Researcher: How does a small helical protein grip a site crowded with carboxylates, which are already well solvated by water, when only a little nonpolar surface lies between them? That is the problem posed by this DUF952 domain-containing protein from Gammaproteobacteria.

The target is: MRILKFKSKMLLLALSGILLMACSFDREENMNKQVYKILTISEWTEAKALGEIETALDRNDGFIHLSTAQQLAGTLAFYFKDFDSLILLQINTQDFKDEIIFEKAVPAGDRSGEFPHLYGILKVEMIKNKWEIKRDAFSLPNEIILEAENNL

The starting minibinder, 72 residues long, is: QKVLEYFTPEDYRDLARLMAMVVELAGDNIGDREKLKATARAYVVGQGYSAKDAHAVFAKARYQLLKQGRIQ

The predicted pose of the binder on its target:
């Protein structure tokens, strides 16, 4: 019923039982279908050699640190500000089913949301997409980054 | 209802105790993901924690077993 009302109001845009439209019509698909890992170049080189992704921080903390798309700007700003080039890895959340737990950061610091922690093995072959990313000329104020993370 | 937290040494001891007991109760079934998960849910919820906390204990216990080489 809601889809039929939406169709009417949107001047006959085509729709059916699955919201089959271009990605601009289905915003529920933004809810963490993908999670991300940021690596330094040297960490990526080591990961490729071993076939597995686990940073020294991941080993120390006892889980693989990940970010949602919404959290990436904060992760880069708070933890990677001194790097000019990094590796961004995209991972299908569904490939890890029961192994990703959303938990508060410990210690919390300025970031207040829950972050995806992987309690499982992240193999290089599981990476969906990879980018080499470079620092842009502009940075957003940290308070705006935090507002975006919390949908404020 | 109890809440599993990670802020104090006591919280970490509680987590460690729950994980150890889940592994002990699962016995020969530690390599069966679904049986280990069911064991964690039954035990941890029975201790007064939420289903969300029971799932976290399962995931953490399973990962520890993987890192120890006790499961595949």
């Amino acid at each position: 019923m809601r889809i039929l009302k939406f169709k009417s109001k949107m001047l006959l845009l085509a729709l059916s039982g699955i919201l089959l439209m271009a990605c601009s019509f289905d915003r529920e698909e933004n809810m963490n279908k993908q999670v991300y890992k940021i690596l330094t170049i040297s960490e990526w080189t080591e990961a490729k050699a071993l076939g597995e992704i686990e940073t020294a921080l991941d080993r120390n903390d006892g889980f693989i640190h990940l970010s949602t798309a919404q959290q990436l700007a904060g992760t880069l700003a708070f933890y990677f500000k001194d790097f000019d080039s990094l590796i961004l890895l995209q991972i299908n959340t569904q490939d890890f089913k029961d192994e990703i737990i959303f938990e508060k950061a410990v210690p919390a610091g300025d970031r207040s949301g829950e972050f995806p922690h992987l309690y499982g093995i992240l193999k290089v072959e599981m990476i969906k997409n990879k980018w080499e990313i470079k620092r842009d000329a502009f940075s957003l104020p940290n308070e705006i980054i935090l507002e975006a993370e919390n949908n404020l | 209802q109890k809440v599993l937290e990670y802020f104090t040494p006591e919280d970490y001891r509680d987590l460690a105790r729950l994980m150890a007991m889940v592994v002990e109760l699962a016995g020969d079934n530690i390599g069966d993901r679904e049986k280990l998960k069911a064991t964690a849910r039954a035990y941890v919820v029975g201790q007064g924690y939420s289903a969300k906390d029971a799932h976290a204990v399962f995931a953490k216990a399973r990962y520890q077993l993987l890192k120890q080489g006790r499961i595949q």

Modeller: The structures and binding effects here are a prediction model's educated guesses, not measurements. The binder presents its second and third helices, with basic side chains meeting target Glu54, Asp98, Glu99, Glu103 and Glu114, while target Ile101 and Tyr119 offer packing surface. Every mutant builds on the current lead, the best design so far.

Researcher: Take K52D with H55K. In the third helix, Lys52 forms a salt bridge with target Glu114, and His55 rests against target Asp98, hydrogen bonding to its backbone.

Modeller: The mutant ranks about the same and is not kept. The pose shifts: Asp52 has no stable partner, Lys55 grazes target Ile101, and binder Ala59 gains target Tyr119. The new packing may offset the losses.

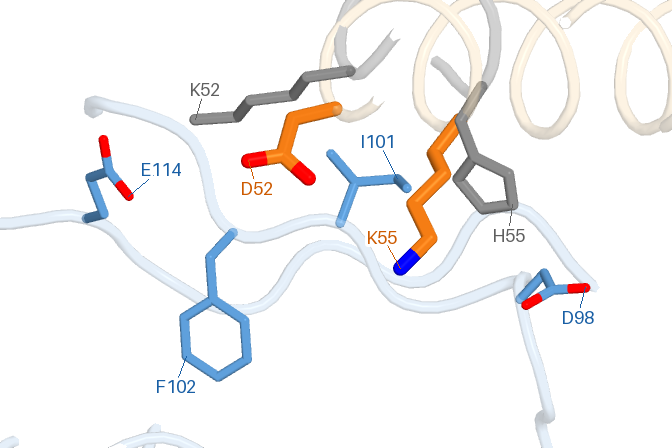
H55K and K52D, with old side chains gray, new ones orange, and target Asp98, Ile101, Phe102 and Glu114 blue. Dashes in these pictures mark polar contacts in a single prediction; a bond that most other predictions lack is treated as absent in the text.

Researcher: What about A59E? This third-helix alanine sits against target Ile101.

Modeller: It is predicted to bind far worse, and the binder cannot be placed reliably. A larger, charged group probably fits badly against a hydrocarbon surrounded by acids.

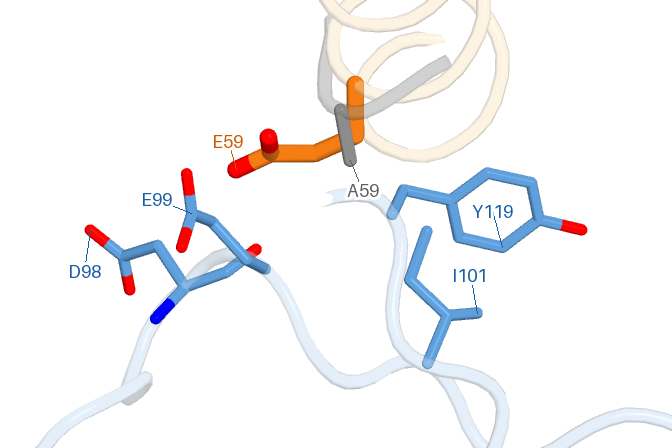
A59E with target Asp98, Glu99, Ile101 and Tyr119.

Researcher: And F7D, at a loop position with no lasting target contact?

Modeller: This is a better predicted binder and becomes the current lead. Asp7 has no lasting partner either, so the contacts do not explain the gain.

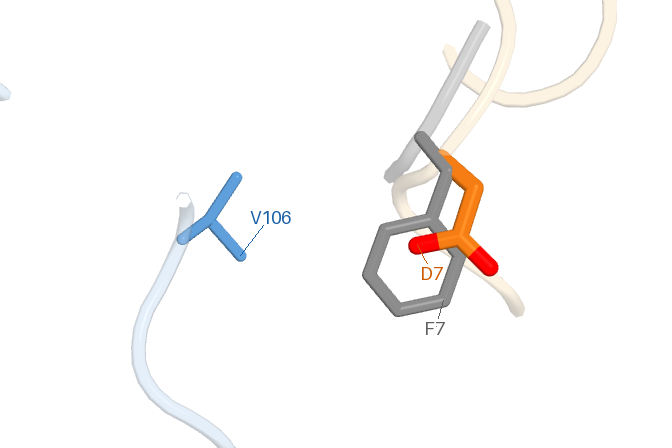
F7D with target Val106.

Researcher: Binder Arg33, in the second helix, and Arg62, in the third, both form salt bridges with target Glu99. What do R33Q and R62H do together?

Modeller: They are predicted to weaken binding. Gln33 only brushes target Asp98, and His62 target Glu99. Losing both charge pairs is the likely cause, though the two edits' shares are unknown.

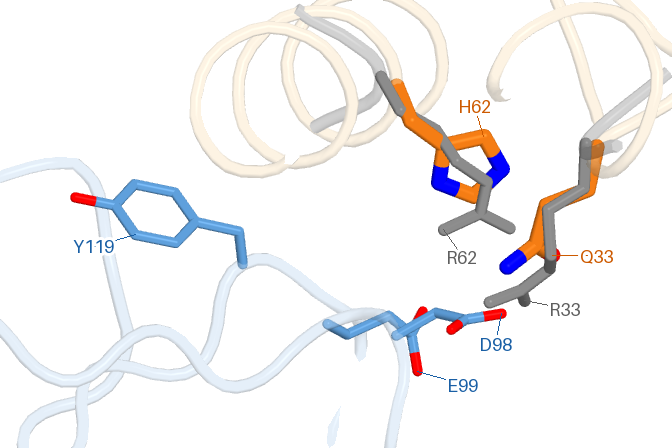
R33Q and R62H with target Asp98, Glu99 and Tyr119.

Researcher: How about A56F, where the third helix just reaches target Ile101?

Modeller: The mutant ranks worse. Phe56 does settle against that isoleucine, but binder Arg33 now lies near the positive Lys97 of the target. Repulsion, or the cost of accommodating the ring, may outweigh the packing.

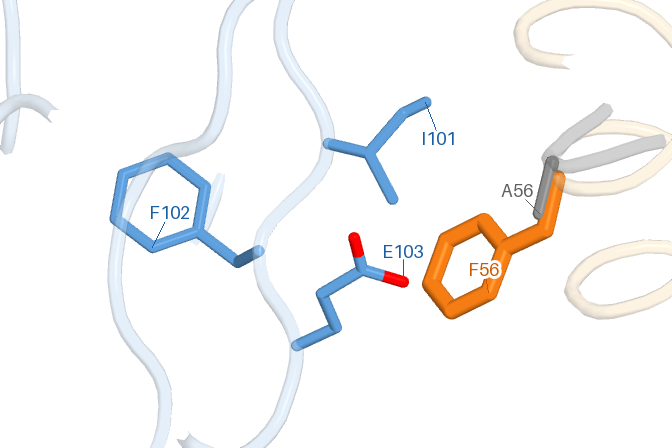
A56F with target Ile101, Phe102 and Glu103.

Researcher: Consider F58V with R62Q. Third-helix Phe58 skims target Asp98, and Arg62 pairs with target Glu99.

Modeller: Predicted binding is about unchanged, so the current lead stays. Val58 loses contact, and Gln62 hydrogen bonds to the backbone of target Tyr119, a residue that binder Ala59 now also meets. Binder His55 releases target Asp98 while binder Arg41 bridges to it, so gains and losses may cancel.

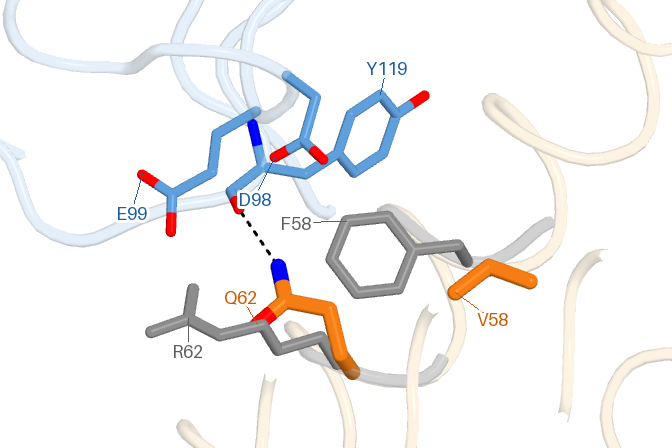
R62Q and F58V with target Asp98, Glu99 and Tyr119.

Researcher: What of Y63P? This third-helix tyrosine hydrogen bonds to target Glu54 and lies across target Gly62, Tyr119 and Gly120.

Modeller: It is far less likely to bind, by the model, and no dependable pose emerges. Proline removes the ring and hydroxyl, and probably distorts the helix too.

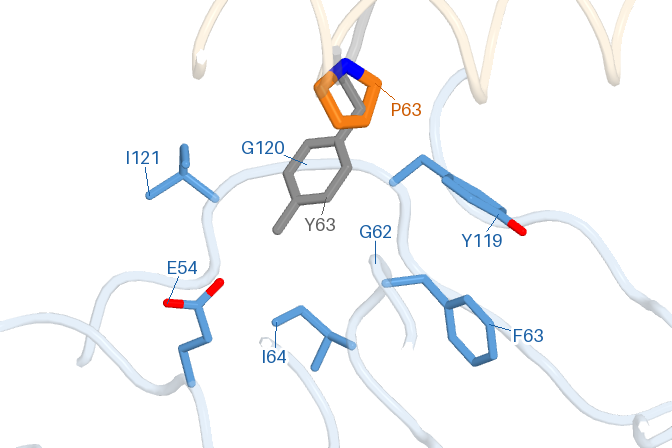
Y63P laid onto the earlier design's pose, with target Glu54, Gly62, Tyr119 and Gly120.

Researcher: And F58W, at the phenylalanine that skims target Asp98?

Modeller: That edit is predicted to strengthen binding, and it joins F7D in the current lead. Trp58 lies against target Asp98 and Glu99. Binder Glu34 is no longer close to the like-charged Asp98, while binder Lys52 loses its bridge to target Glu114. The broader indole plausibly covers surface that phenylalanine cannot reach.

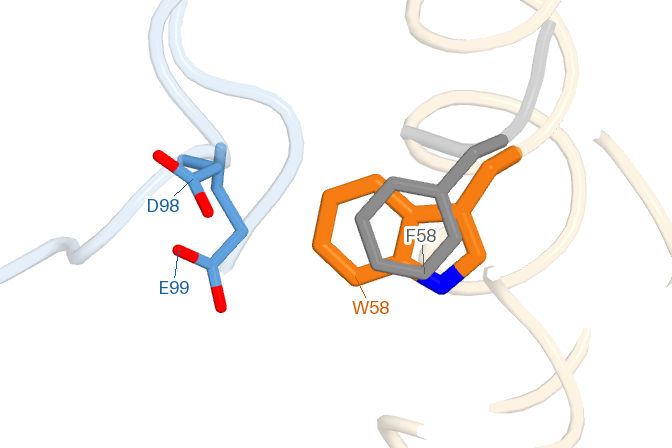
F58W with target Asp98 and Glu99.

Researcher: Binder Lys52 now only grazes target Glu114. What does K52D do alone?

Modeller: It ranks about level and is left behind. Asp52 finds no partner, and binder Lys60 loses a hydrogen bond to target Tyr119. The charge at position 52 seems to matter little.

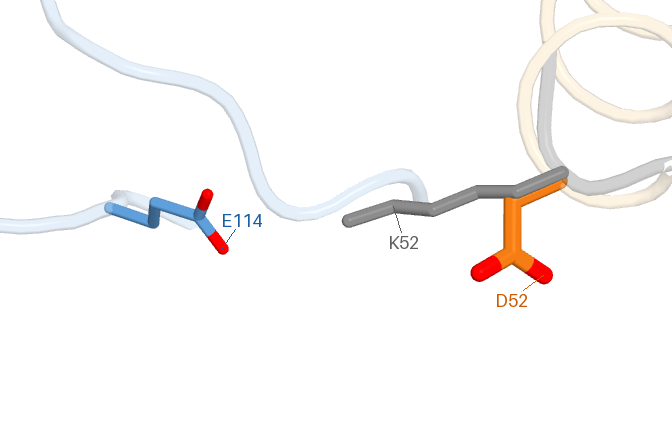
K52D with target Glu114.

Researcher: Take Y12V with Y63I. First-helix Tyr12 brushes target Val106, and Tyr63 covers target Gly62, Tyr119 and Gly120.

Modeller: The result is a far poorer predicted binder. It adopts a different pose, with Val12 free of the target and Ile63 against target Gly62 only. Losing either ring could be responsible.

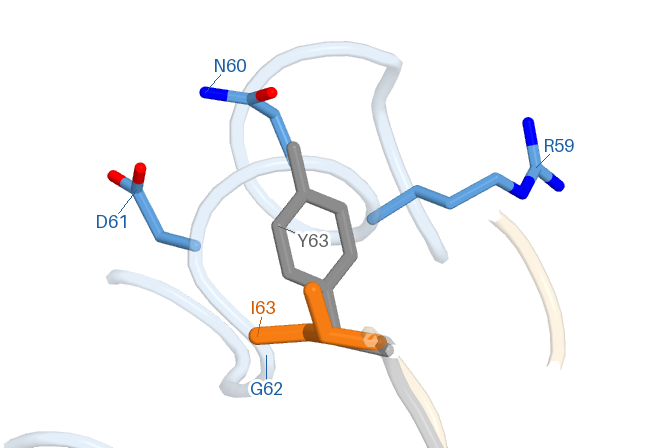
Y63I with the old binder laid onto the new pose, beside target Arg59, Asn60, Asp61 and Gly62.

Researcher: What about Y63I by itself, starting from those same contacts?

Modeller: It also ranks far worse, so this edit is enough. Ile63 meets target Tyr119 and Gly120 but not Gly62. Binder Trp58 loses target Glu99, although binder Lys52 regains its salt bridge. A branched side chain probably cannot replace a flat ring over the backbone that glycines leave exposed.

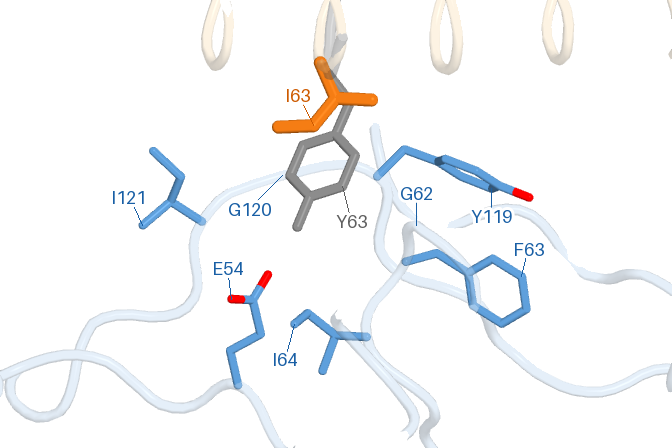
Y63I with target Glu54, Gly62, Tyr119 and Gly120.

Researcher: How do Y12R and Q64R fare? Tyr12 brushes target Val106, and third-helix Gln64 has no regular partner.

Modeller: This mutant is predicted to bind better, and both edits carry forward. Neither arginine holds onto the target. Binder Tyr6 gains packing with target Glu103, while binder Trp58 loses target Glu99 and binder Lys60 its hydrogen bond to target Tyr119. Added positive charge may attract the acidic surface from a distance, but neither edit can be credited alone.

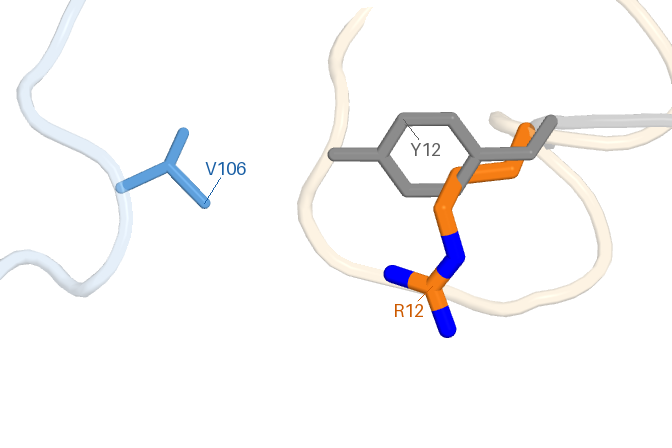
Y12R with target Val106.

Researcher: And R33N with A59Q? Arg33 bridges to target Glu99, and Ala59 sits against target Ile101.

Modeller: Together they are predicted to weaken binding greatly. Asn33 loses contact. Gln59 meets target Asp98 and Ile101 and hydrogen bonds to the Asp98 backbone, which binder His55 abandons. Binder Lys60 also reaches Ile101. The lost charge, crowding at position 59, or both may be responsible.

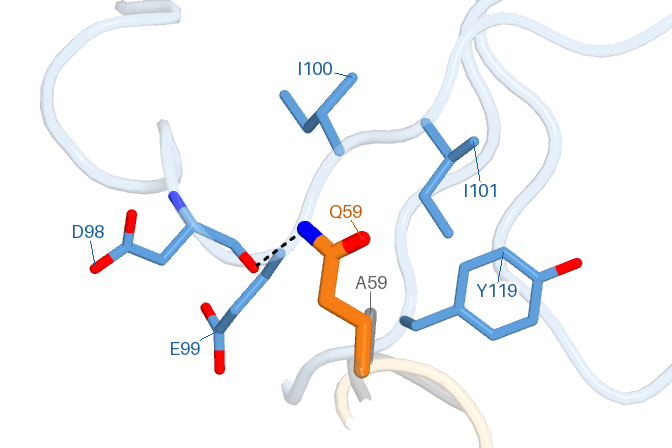
A59Q with target Asp98, Glu99, Ile101 and Tyr119.

Researcher: Third-helix Lys60 pairs with target Glu103 and leans on target Tyr119. What happens with K60S?

Modeller: The mutant is less likely to bind, by the model. Ser60 keeps the tyrosine contact without the salt bridge, and binder Ala59 leaves target Ile101. Those losses apparently outweigh new bonds from binder Tyr6 to target Tyr119, and from binder Arg12 to target Asn60 and Asp61.

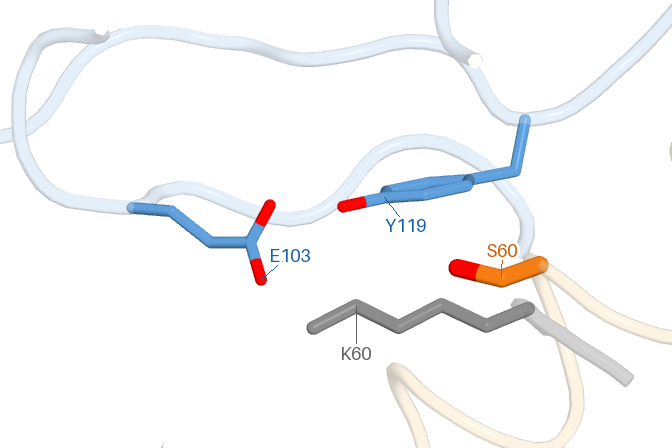
K60S with target Glu103 and Tyr119.

Researcher: What about H55Q, where histidine rests on target Asp98 and bonds to its backbone?

Modeller: The ranking hardly moves, and the current lead stands. Gln55 keeps the backbone bond and meets target Ile101. Binder Trp58 and Ala59 gain target Glu99 and Tyr119 respectively, while binder Tyr6 loses target Glu103. An amide seems an adequate substitute donor.

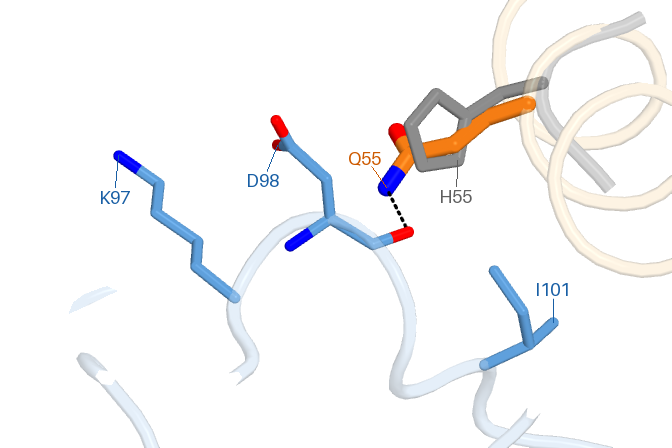
H55Q with target Lys97, Asp98 and Ile101.

Researcher: Consider L36F, H55F, K60F and K67R together. Second-helix Leu36 has no stable target contact. In the third helix, His55 engages target Asp98, Lys60 target Glu103 and Tyr119, and Lys67 bridges to target Glu54.

Modeller: This is a far poorer predicted binder, with no trustworthy placement. Phenylalanine can supply neither the hydrogen bond at 55 nor the salt bridge at 60, which is a plausible cause, but no single edit can be blamed.

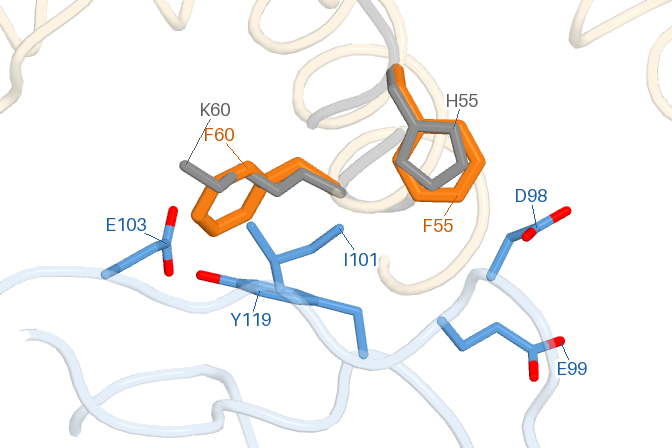
K60F and H55F laid onto the earlier design's pose, with target Asp98, Ile101, Glu103 and Tyr119.

Researcher: And R62Y, at the arginine paired with target Glu99?

Modeller: It is predicted to bind about as well and is not adopted. Tyr62 lies against that glutamate. Binder Ala59 and Lys60 gain contacts with target Tyr119, and binder Tyr63 hydrogen bonds to target Glu54. These may compensate for the salt bridge.

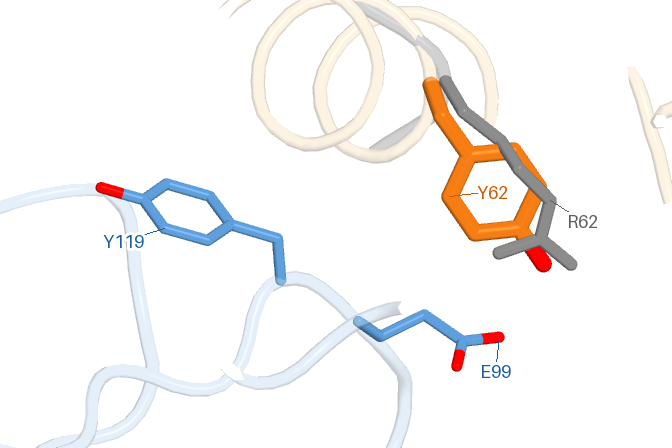
R62Y with target Glu99 and Tyr119.

Researcher: What of V3K, A20D, R33K and Q68E? Arg33 bridges to target Glu99. Loop Val3, first-helix Ala20 and third-helix Gln68 make no lasting target contact.

Modeller: The mutant ranks better and becomes the current lead. Lys33 bridges to both target Asp98 and Glu99, while the other three positions stay uninvolved. Target Tyr119 gains packing from binder Ala59 and a hydrogen bond from binder Lys60. The double bridge may explain the gain, but R33K is not isolated.

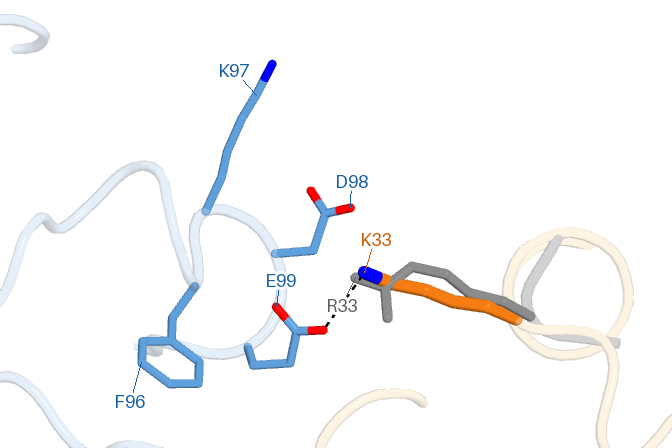
R33K with target Phe96, Lys97, Asp98 and Glu99.

Researcher: How does Y63I fare in this background? Tyr63 bonds to target Glu54 and covers target Gly62, Tyr119 and Gly120.

Modeller: It is predicted to bind far worse, and its pose is too uncertain to describe. The intervening edits apparently cannot make up for the tyrosine.

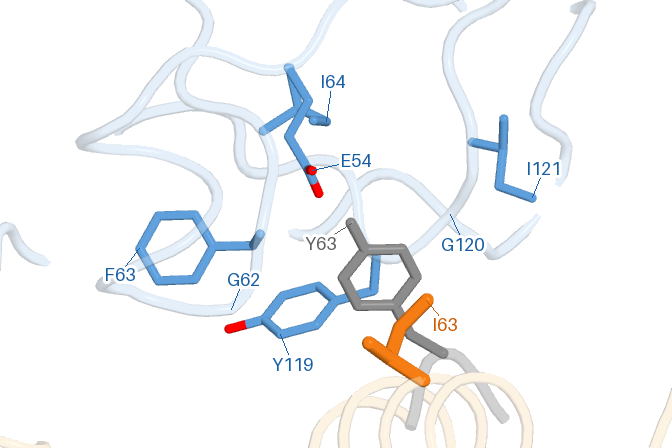
Y63I laid onto the earlier design's pose, with target Glu54, Gly62, Tyr119 and Gly120.

Researcher: Which design is best overall?

Modeller: The one carrying V3K, F7D, Y12R, A20D, R33K, F58W, Q64R and Q68E. It ranks far better than the start, and its interface is predicted with confidence.

Its sequence is: QKKLEYDTPEDRRDLARLMDMVVELAGDNIGDKEKLKATARAYVVGQGYSAKDAHAVWAKARYRLLKEGRIQ

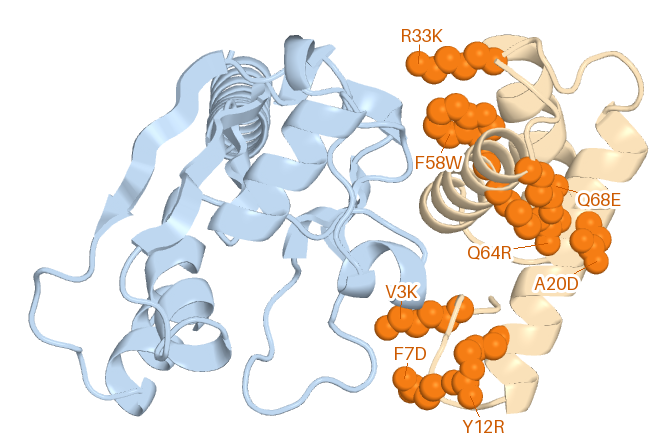
The final complex, with the target pale blue, the binder pale orange and side chains that differ from the start as orange spheres.

Researcher: So what does this target want from a binder?

Modeller: The predictions favor a closely fitting helix flanked by positive charge. On that helix they favor Tyr63 across target Gly62, Tyr119 and Gly120, the broad Trp58 over target Asp98 and Glu99, and small alanines at 56 and 59 near target Ile101.

Binder Lys60 should pair with target Glu103, and a basic residue at 33 appears preferred beside target Glu99, though that evidence comes from combined edits. Binder Lys37 and Lys67 bridge to target Asp98 and Glu54, and binder Tyr6 meets target Glu103 and Val106, but none is varied alone. Binder positions 52, 55 and 62 are more forgiving, accepting aspartate, glutamine and tyrosine respectively, and positions without direct contact can still matter.

The predictions argue against isoleucine or proline at 63, bulk at 56 or 59, and stripping the positive charge from 60, or from 33 and 62 together.